Q: The target is a nuclear transport factor 2 family protein from Hyphomicrobiales: MQTDDTIEMSKNIPADLPNVIRNFVLRTNAGDSAGVLECFTSDAILSDGDQKYQGRAELAAWDRNDNVGVQSQLTITTWAVFFRGYRIAVKVAGNGFTGTGEMNFQLLDGKIALLSISEANVN
The starting minibinder is: SEIYERYEKFIIDKIKKVIKENGIDVKNITSVEDVENLLEKIYDKILKELLKDFDKSFDIVDFLQENFEEIAEELLKILQ

Predicted structure:
Amino acid sequence: MQTDDTIEMSKNIPADLPNVIRNFVLRTNAGDSAGVLECFTSDAILSDGDQKYQGRAELAAWDRNDNVGVQSQLTITTWAVFFRGYRIAVKVAGNGFTGTGEMNFQLLDGKIALLSISEANVN
Amino acid sequence: SEIYERYEKFIIDKIKKVIKENGIDVKNITSVEDVENLLEKIYDKILKELLKDFDKSFDIVDFLQENFEEIAEELLKILQ
Repeated sequence: MQTDDTIEMSKNIPADLPNVIRNFVLRTNAGDSAGVLECFTSDAILSDGDQKYQGRAELAAWDRNDNVGVQSQLTITTWAVFFRGYRIAVKVAGNGFTGTGEMNFQLLDGKIALLSISEANVN
Repeated sequence: SEIYERYEKFIIDKIKKVIKENGIDVKNITSVEDVENLLEKIYDKILKELLKDFDKSFDIVDFLQENFEEIAEELLKILQ
């Protein structure tokens, strides 16, 4: 049973990351599709590998097919800040992709305006 | 490289557009640090301009993140 350890893993999200990025990870892990989509601006763009998505309807499809809808569980392993940008390395588990990925965020008005997702080499 | 120069020019052109459209006074910009401070102040406007070209936005934003100081150095030369 993982009651206390699960709580500590959630609380170990870096405090220096913007709230919206922390919420994106927490809401993904909670299976909260509506909450995940609320993290994005209305015109947000997302890339996941070679696939690109723009706007609320396409992001909802991405979330359903590749994120919450496949029970993705994200654990942040490291992170960095660039000029007004945020990069996190994540371990991904669930019924979709399993492995290590990188997520690059750009924010407008405290929401995600651009998210770029790539897979780390896991060979 | 040719790709590097194209991305740099595209970003600088968009920054110049933001400066012009918002009437930003650049007379006191005399160092790379001054340019970096300006770009911090107007970043949201710059990002909005860069995101207008969906096909290029991912590569261009990544380029800006990785090359911020070099872009600031080049912009300083143009403003002087």
Where do they meet?

A: Binder helices 2 and 3 and their connecting loop cover a site formed mostly by strands. The target offers nonpolar Ile45, Phe83, Leu108 and Leu114 alongside polar Ser47, Lys52, Arg84 and Gln106. All structures and outcomes here are computed, not measured.

Q: What does Phe58→Val do in binder helix 3?

A: The variant ranks lower than the starting design, our current lead. Phenylalanine spans the target's Ile45, Leu46, Ser47, Lys52 and Leu114, whereas the shorter, branched valine reaches only Leu114.

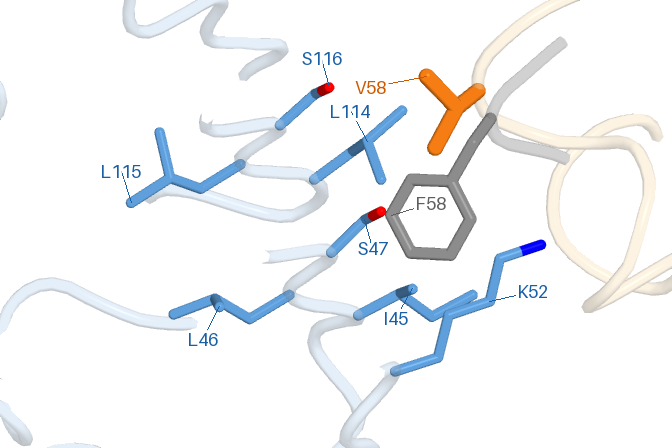
Phe58→Val near target Ile45, Ser47 and Leu114, with the old side chain gray, the new orange and target residues blue. Only one of the repeated predictions is pictured each time, with dashes for its possible hydrogen bonds; the text follows the consensus of the predictions, so the two can differ.

Q: And Phe58→Tyr?

A: The modelled interface deteriorates. Tyrosine keeps only target Ser47 and Leu114, and binder Leu51 loses target Ile45. The added hydroxyl may be hard to accommodate.

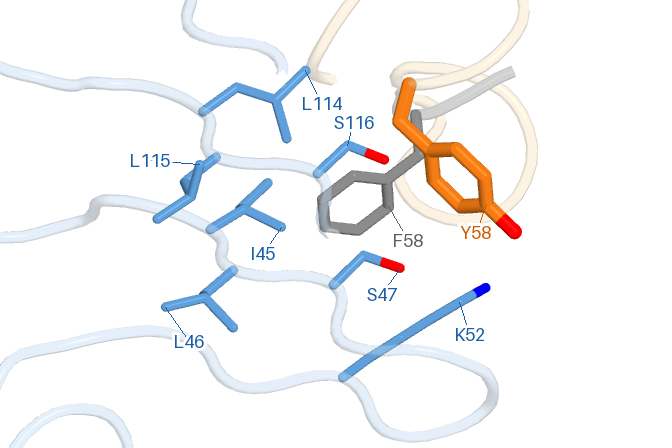
Phe58→Tyr beside target Ile45, Ser47 and Leu114.

Q: What about Phe58→Ala?

A: It ranks about level with the current lead, which stays. Alanine only grazes the target, but binder Leu51 gains target Ala113, and binder Gln65 hydrogen-bonds to target Asn104 and the Phe82 backbone. These gains may compensate, so size alone cannot explain position 58.

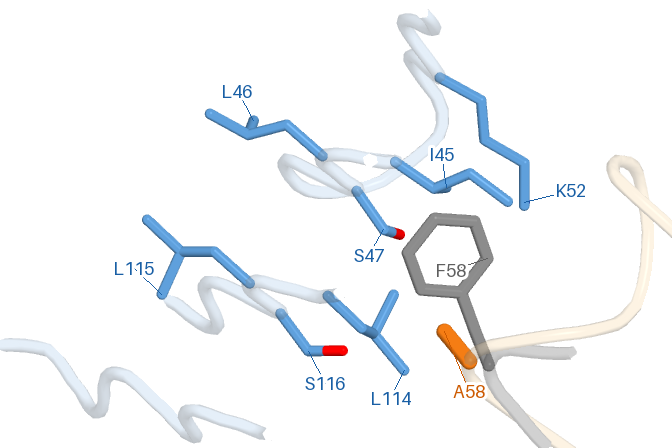
Phe58→Ala with target Ser47, Leu114 and Ser116.

Q: How does Leu51→Ile/Phe58→His fare?

A: This pair ranks lower. In helix 2, Leu51 rests against target Ile45 and Leu114, while isoleucine makes no lasting contact. Histidine meets target Ser47, Leu114 and Ser116 but misses Ile45. Either edit could be responsible.

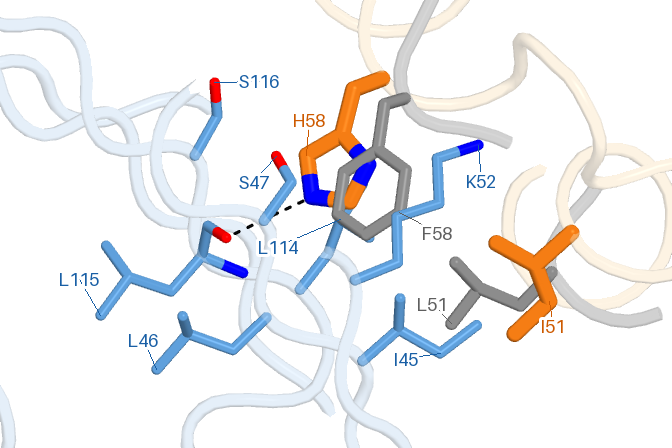
Leu51→Ile/Phe58→His near target Ile45, Leu114 and Ser116.

Q: What happens with Phe58→Leu?

A: The modelled interface deteriorates. Leucine retains target Ser47, Lys52 and Leu114 but gives up Ile45 and Leu46, and binder Leu51 loses target Leu114. Being nonpolar is apparently not enough here.

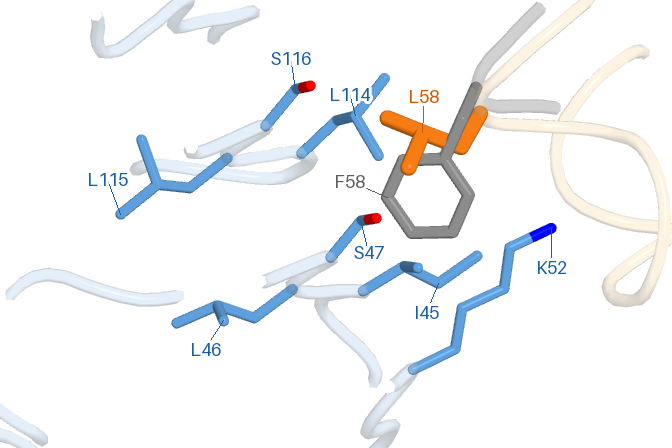
Phe58→Leu among target Ser47, Lys52 and Leu114.

Q: And Tyr43→Met, in helix 2?

A: It ranks far lower, and the binder cannot be placed reliably. Tyrosine lies against target Phe83 and Arg84 and hydrogen-bonds to Gln106. Methionine has neither ring nor hydroxyl, which plausibly removes an anchor.

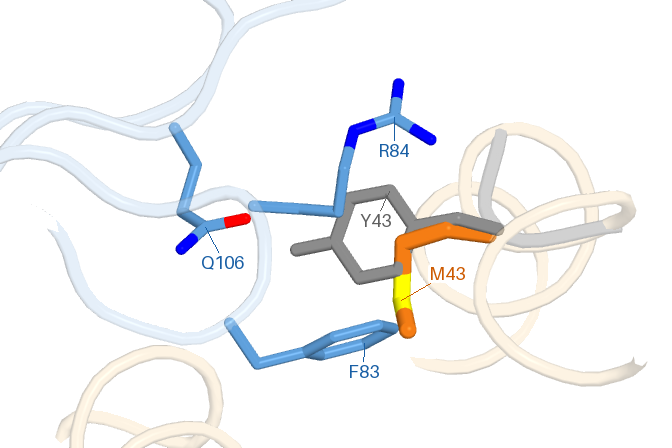
Tyr43→Met, overlaid on the earlier design's pose, with target Phe83, Arg84 and Gln106.

Q: What comes of Leu47→Asp/Val61→Ile?

A: The modelled interface deteriorates sharply, leaving the binder's placement uncertain. Binder Leu47 normally contacts target Gln106 and Leu108, and binder Val61 contacts target Gln106 and Leu114. Burying a charge beside Leu108 could be costly, but the edits are not tested separately.

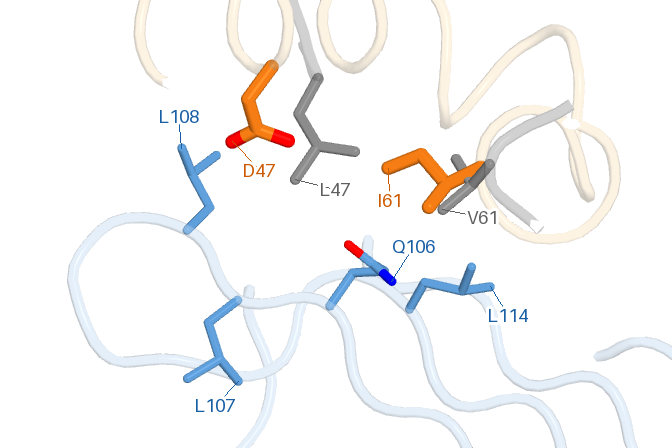
Leu47→Asp/Val61→Ile near target Gln106, Leu108 and Leu114.

Q: And Leu47→Phe?

A: The variant ranks lower. The ring keeps target Gln106 and Leu108 and adds Ala113 and Leu114, but binder Leu51 loses target Ile45 and Leu114. The larger side chain seems to gain contacts at its neighbor's expense.

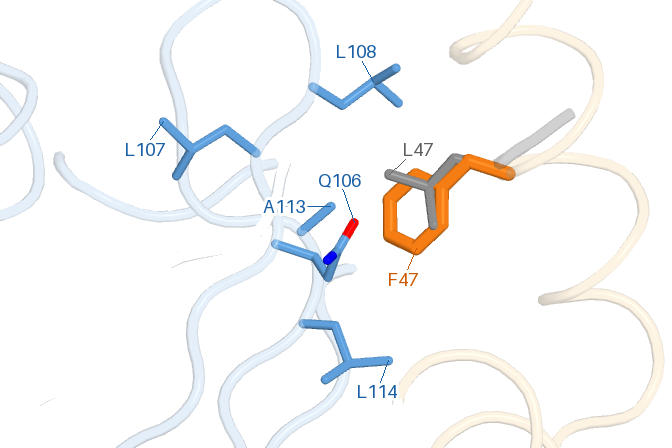
Leu47→Phe with target Gln106, Leu108, Ala113 and Leu114.

Q: What does Asp55→His do in the loop?

A: The ranking is essentially unchanged, and the edit is not kept. Aspartate only skims target Lys52, while the histidine hydrogen-bonds to it through the backbone, with no evident benefit.

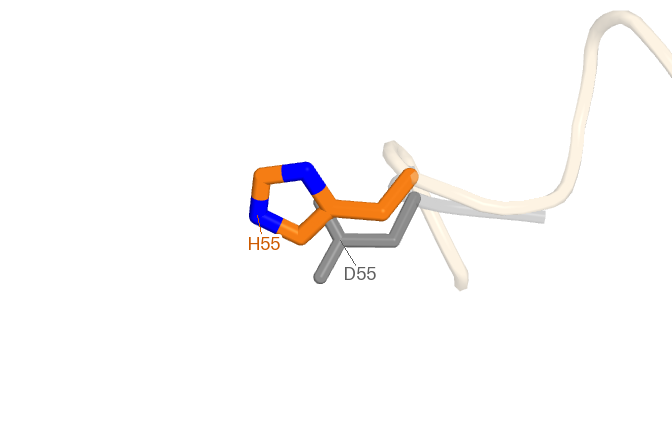
Asp55→His, with no target residue near enough to draw.

Q: How about Ser57→Val, in helix 3?

A: The modelled interface improves, and this becomes the current lead. Serine merely brushes target Ile45 and Leu114, whereas valine settles against Leu114, probably a better match for that nonpolar surface. Binder Phe58 gains target Leu115 and Ser116, and binder Gln65 hydrogen-bonds to the target's Phe83 backbone, although binder Glu66 loses its salt bridge to target Arg87.

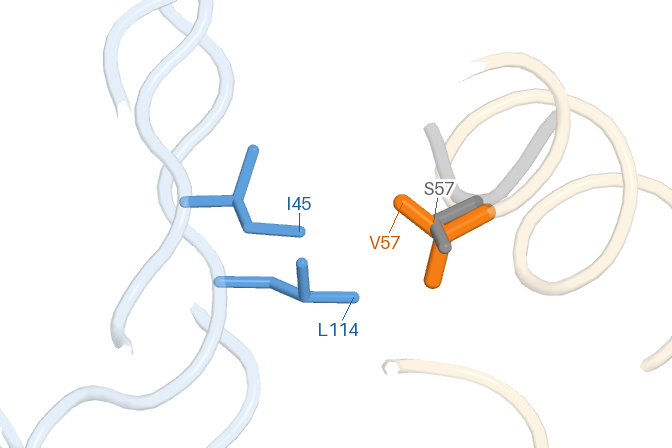
Ser57→Val beside target Ile45 and Leu114.

Q: With Val57 carried forward, what does Leu47→Ile/Phe58→Tyr do?

A: It ranks far lower, with no dependable placement. In the current lead, binder Leu47 touches the target only lightly, while Phe58 covers the strands broadly. Tyrosine already ranked lower alone in the starting design, but isoleucine's share is unknown.

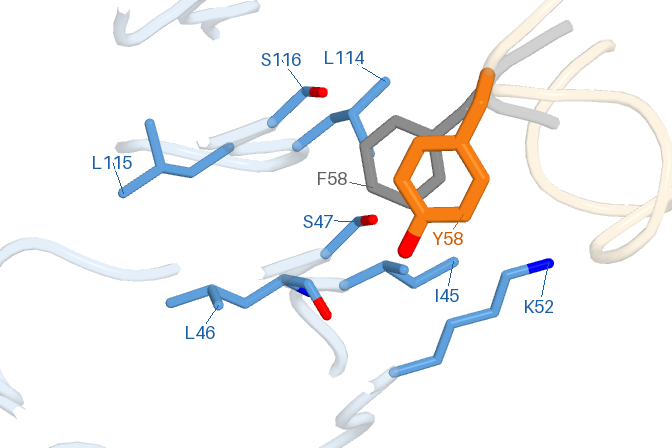
The Phe58→Tyr edit near target Ile45, Ser47 and Leu114.

Q: And Phe54→Tyr/Phe58→Met?

A: The modelled interface deteriorates. In the loop, tyrosine keeps phenylalanine's contacts with target Ile45, Lys52 and Gln54. Methionine misses target Leu115 and Ser116, and binder Leu51 loses target Ile45. Reduced coverage may matter, though neither edit is isolated.

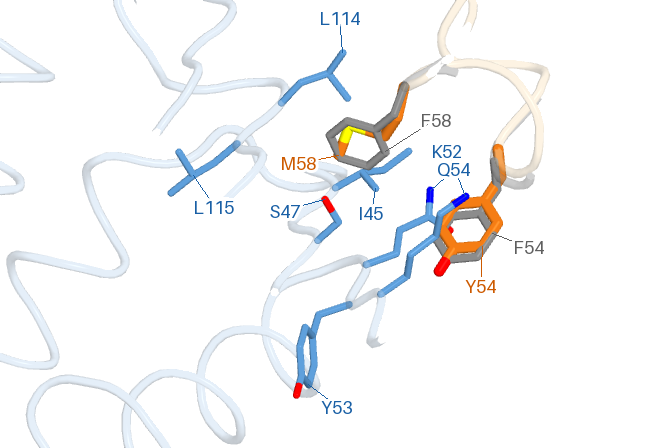
Phe54→Tyr/Phe58→Met with target Ile45, Lys52, Gln54 and Leu114.

Q: What about Phe58→His alone?

A: It ranks below the current lead. Histidine hydrogen-bonds to target Ser47, Ser116 and the Leu115 backbone, but loses Leu46, and binder Leu51 again loses target Ile45. The new bonds may not repay the cost of taking a polar ring out of water.

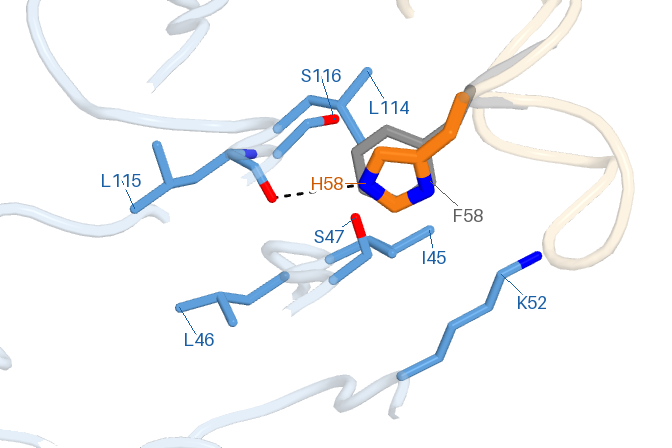
Phe58→His among target Ser47, Leu115 and Ser116.

Q: How does Glu40→Asp/Lys48→His fare in helix 2?

A: The modelled interface holds about steady, so the current lead stays. Aspartate keeps the backbone hydrogen bond to target Arg84 and adds a salt bridge to it, but loses Phe83. Histidine leans on target Leu108 as lysine does.

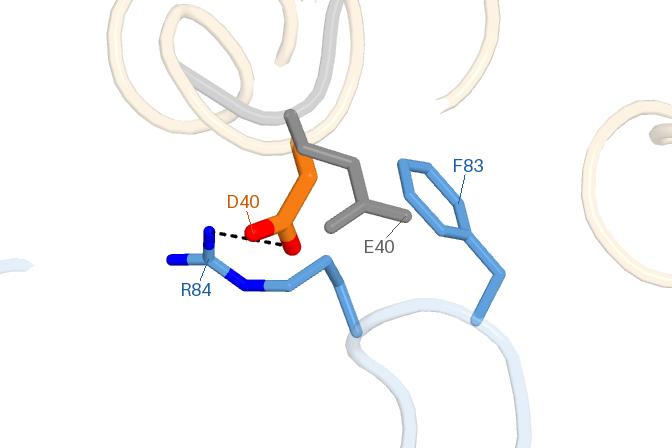
The Glu40→Asp edit beside target Phe83 and Arg84.

Q: And Tyr43→Leu?

A: This ranks lower. Leucine still meets target Phe83 and Arg84 but loses Gln106, including the hydrogen bond. Together with the methionine result, this suggests that tyrosine's ring and polar tip both suit the spot, though their roles are not separated.

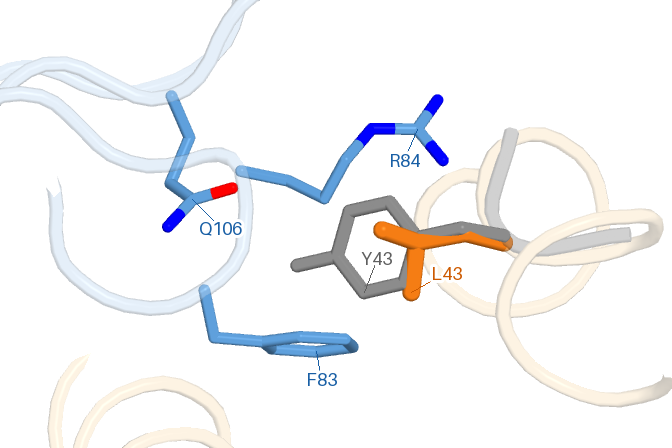
Tyr43→Leu with target Phe83, Arg84 and Gln106.

Q: What does Phe54→Val/Phe68→Leu do?

A: The modelled interface improves greatly, making this the current lead. Valine keeps target Ile45 but drops Lys52 and Gln54, and leucine, in helix 3, meets target Phe83 as phenylalanine does. Binder Glu40 gains a salt bridge to target Arg84, while binder Asp55 loses a backbone hydrogen bond to target Lys52. These contacts do not explain so large a gain, and neither edit can be credited alone.

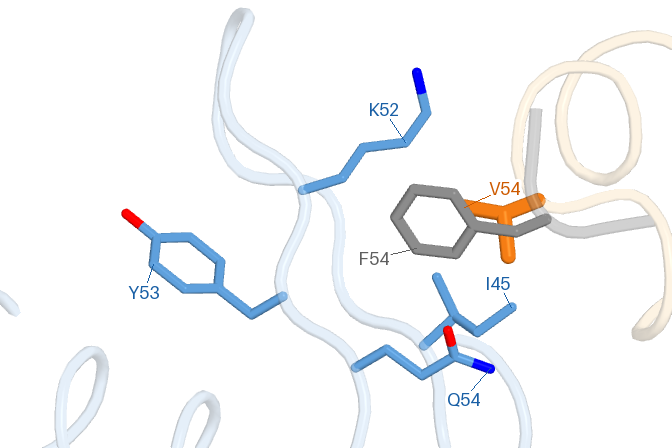
The Phe54→Val edit near target Ile45, Lys52 and Gln54.

Q: Which design is best overall?

A: The one carrying Phe54→Val/Ser57→Val/Phe68→Leu, which ranks far higher than the start and has a confidently predicted interface: SEIYERYEKFIIDKIKKVIKENGIDVKNITSVEDVENLLEKIYDKILKELLKDVDKVFDIVDFLQENLEEIAEELLKILQ

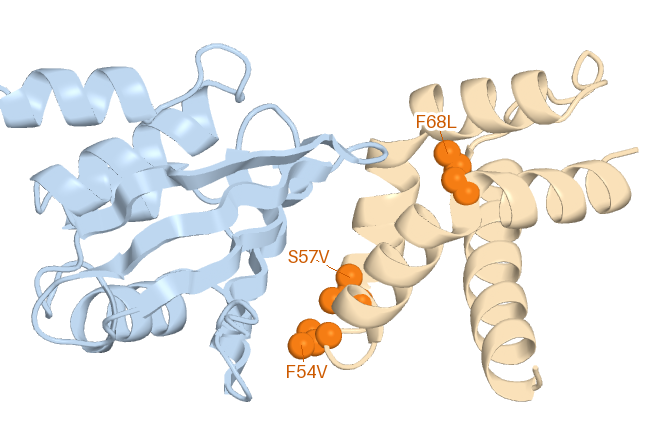
The final complex, with the target pale blue, the binder pale orange and side chains differing from the start as orange spheres.

Q: What does this target want from a binder?

A: The predictions favor nonpolar cover for the target's Ile45 and Leu114, supplied by binder Leu51, Val54, Val57, Phe58 and Val61. Position 57 prefers valine to serine. At 58, no tested replacement beats phenylalanine, and only alanine roughly matches it.

They also favor tyrosine at binder position 43, linking target Phe83 and Arg84 with Gln106, and leucine at 47 beside target Leu108. In the best design, binder Glu40 and Asp44 pair with target Arg84, while binder Leu64 and Leu68 flank target Phe83. Val54 and Leu68 are supported only as a pair.

The predictions argue against methionine or leucine at 43, phenylalanine at 47, and valine, leucine, tyrosine or histidine at 58. Aspartate or isoleucine at 47 is suspect, though each appears only alongside another edit. Extra contacts or hydrogen bonds are no assurance of a better modelled interface, especially when binder Leu51 loses its hold on target Ile45.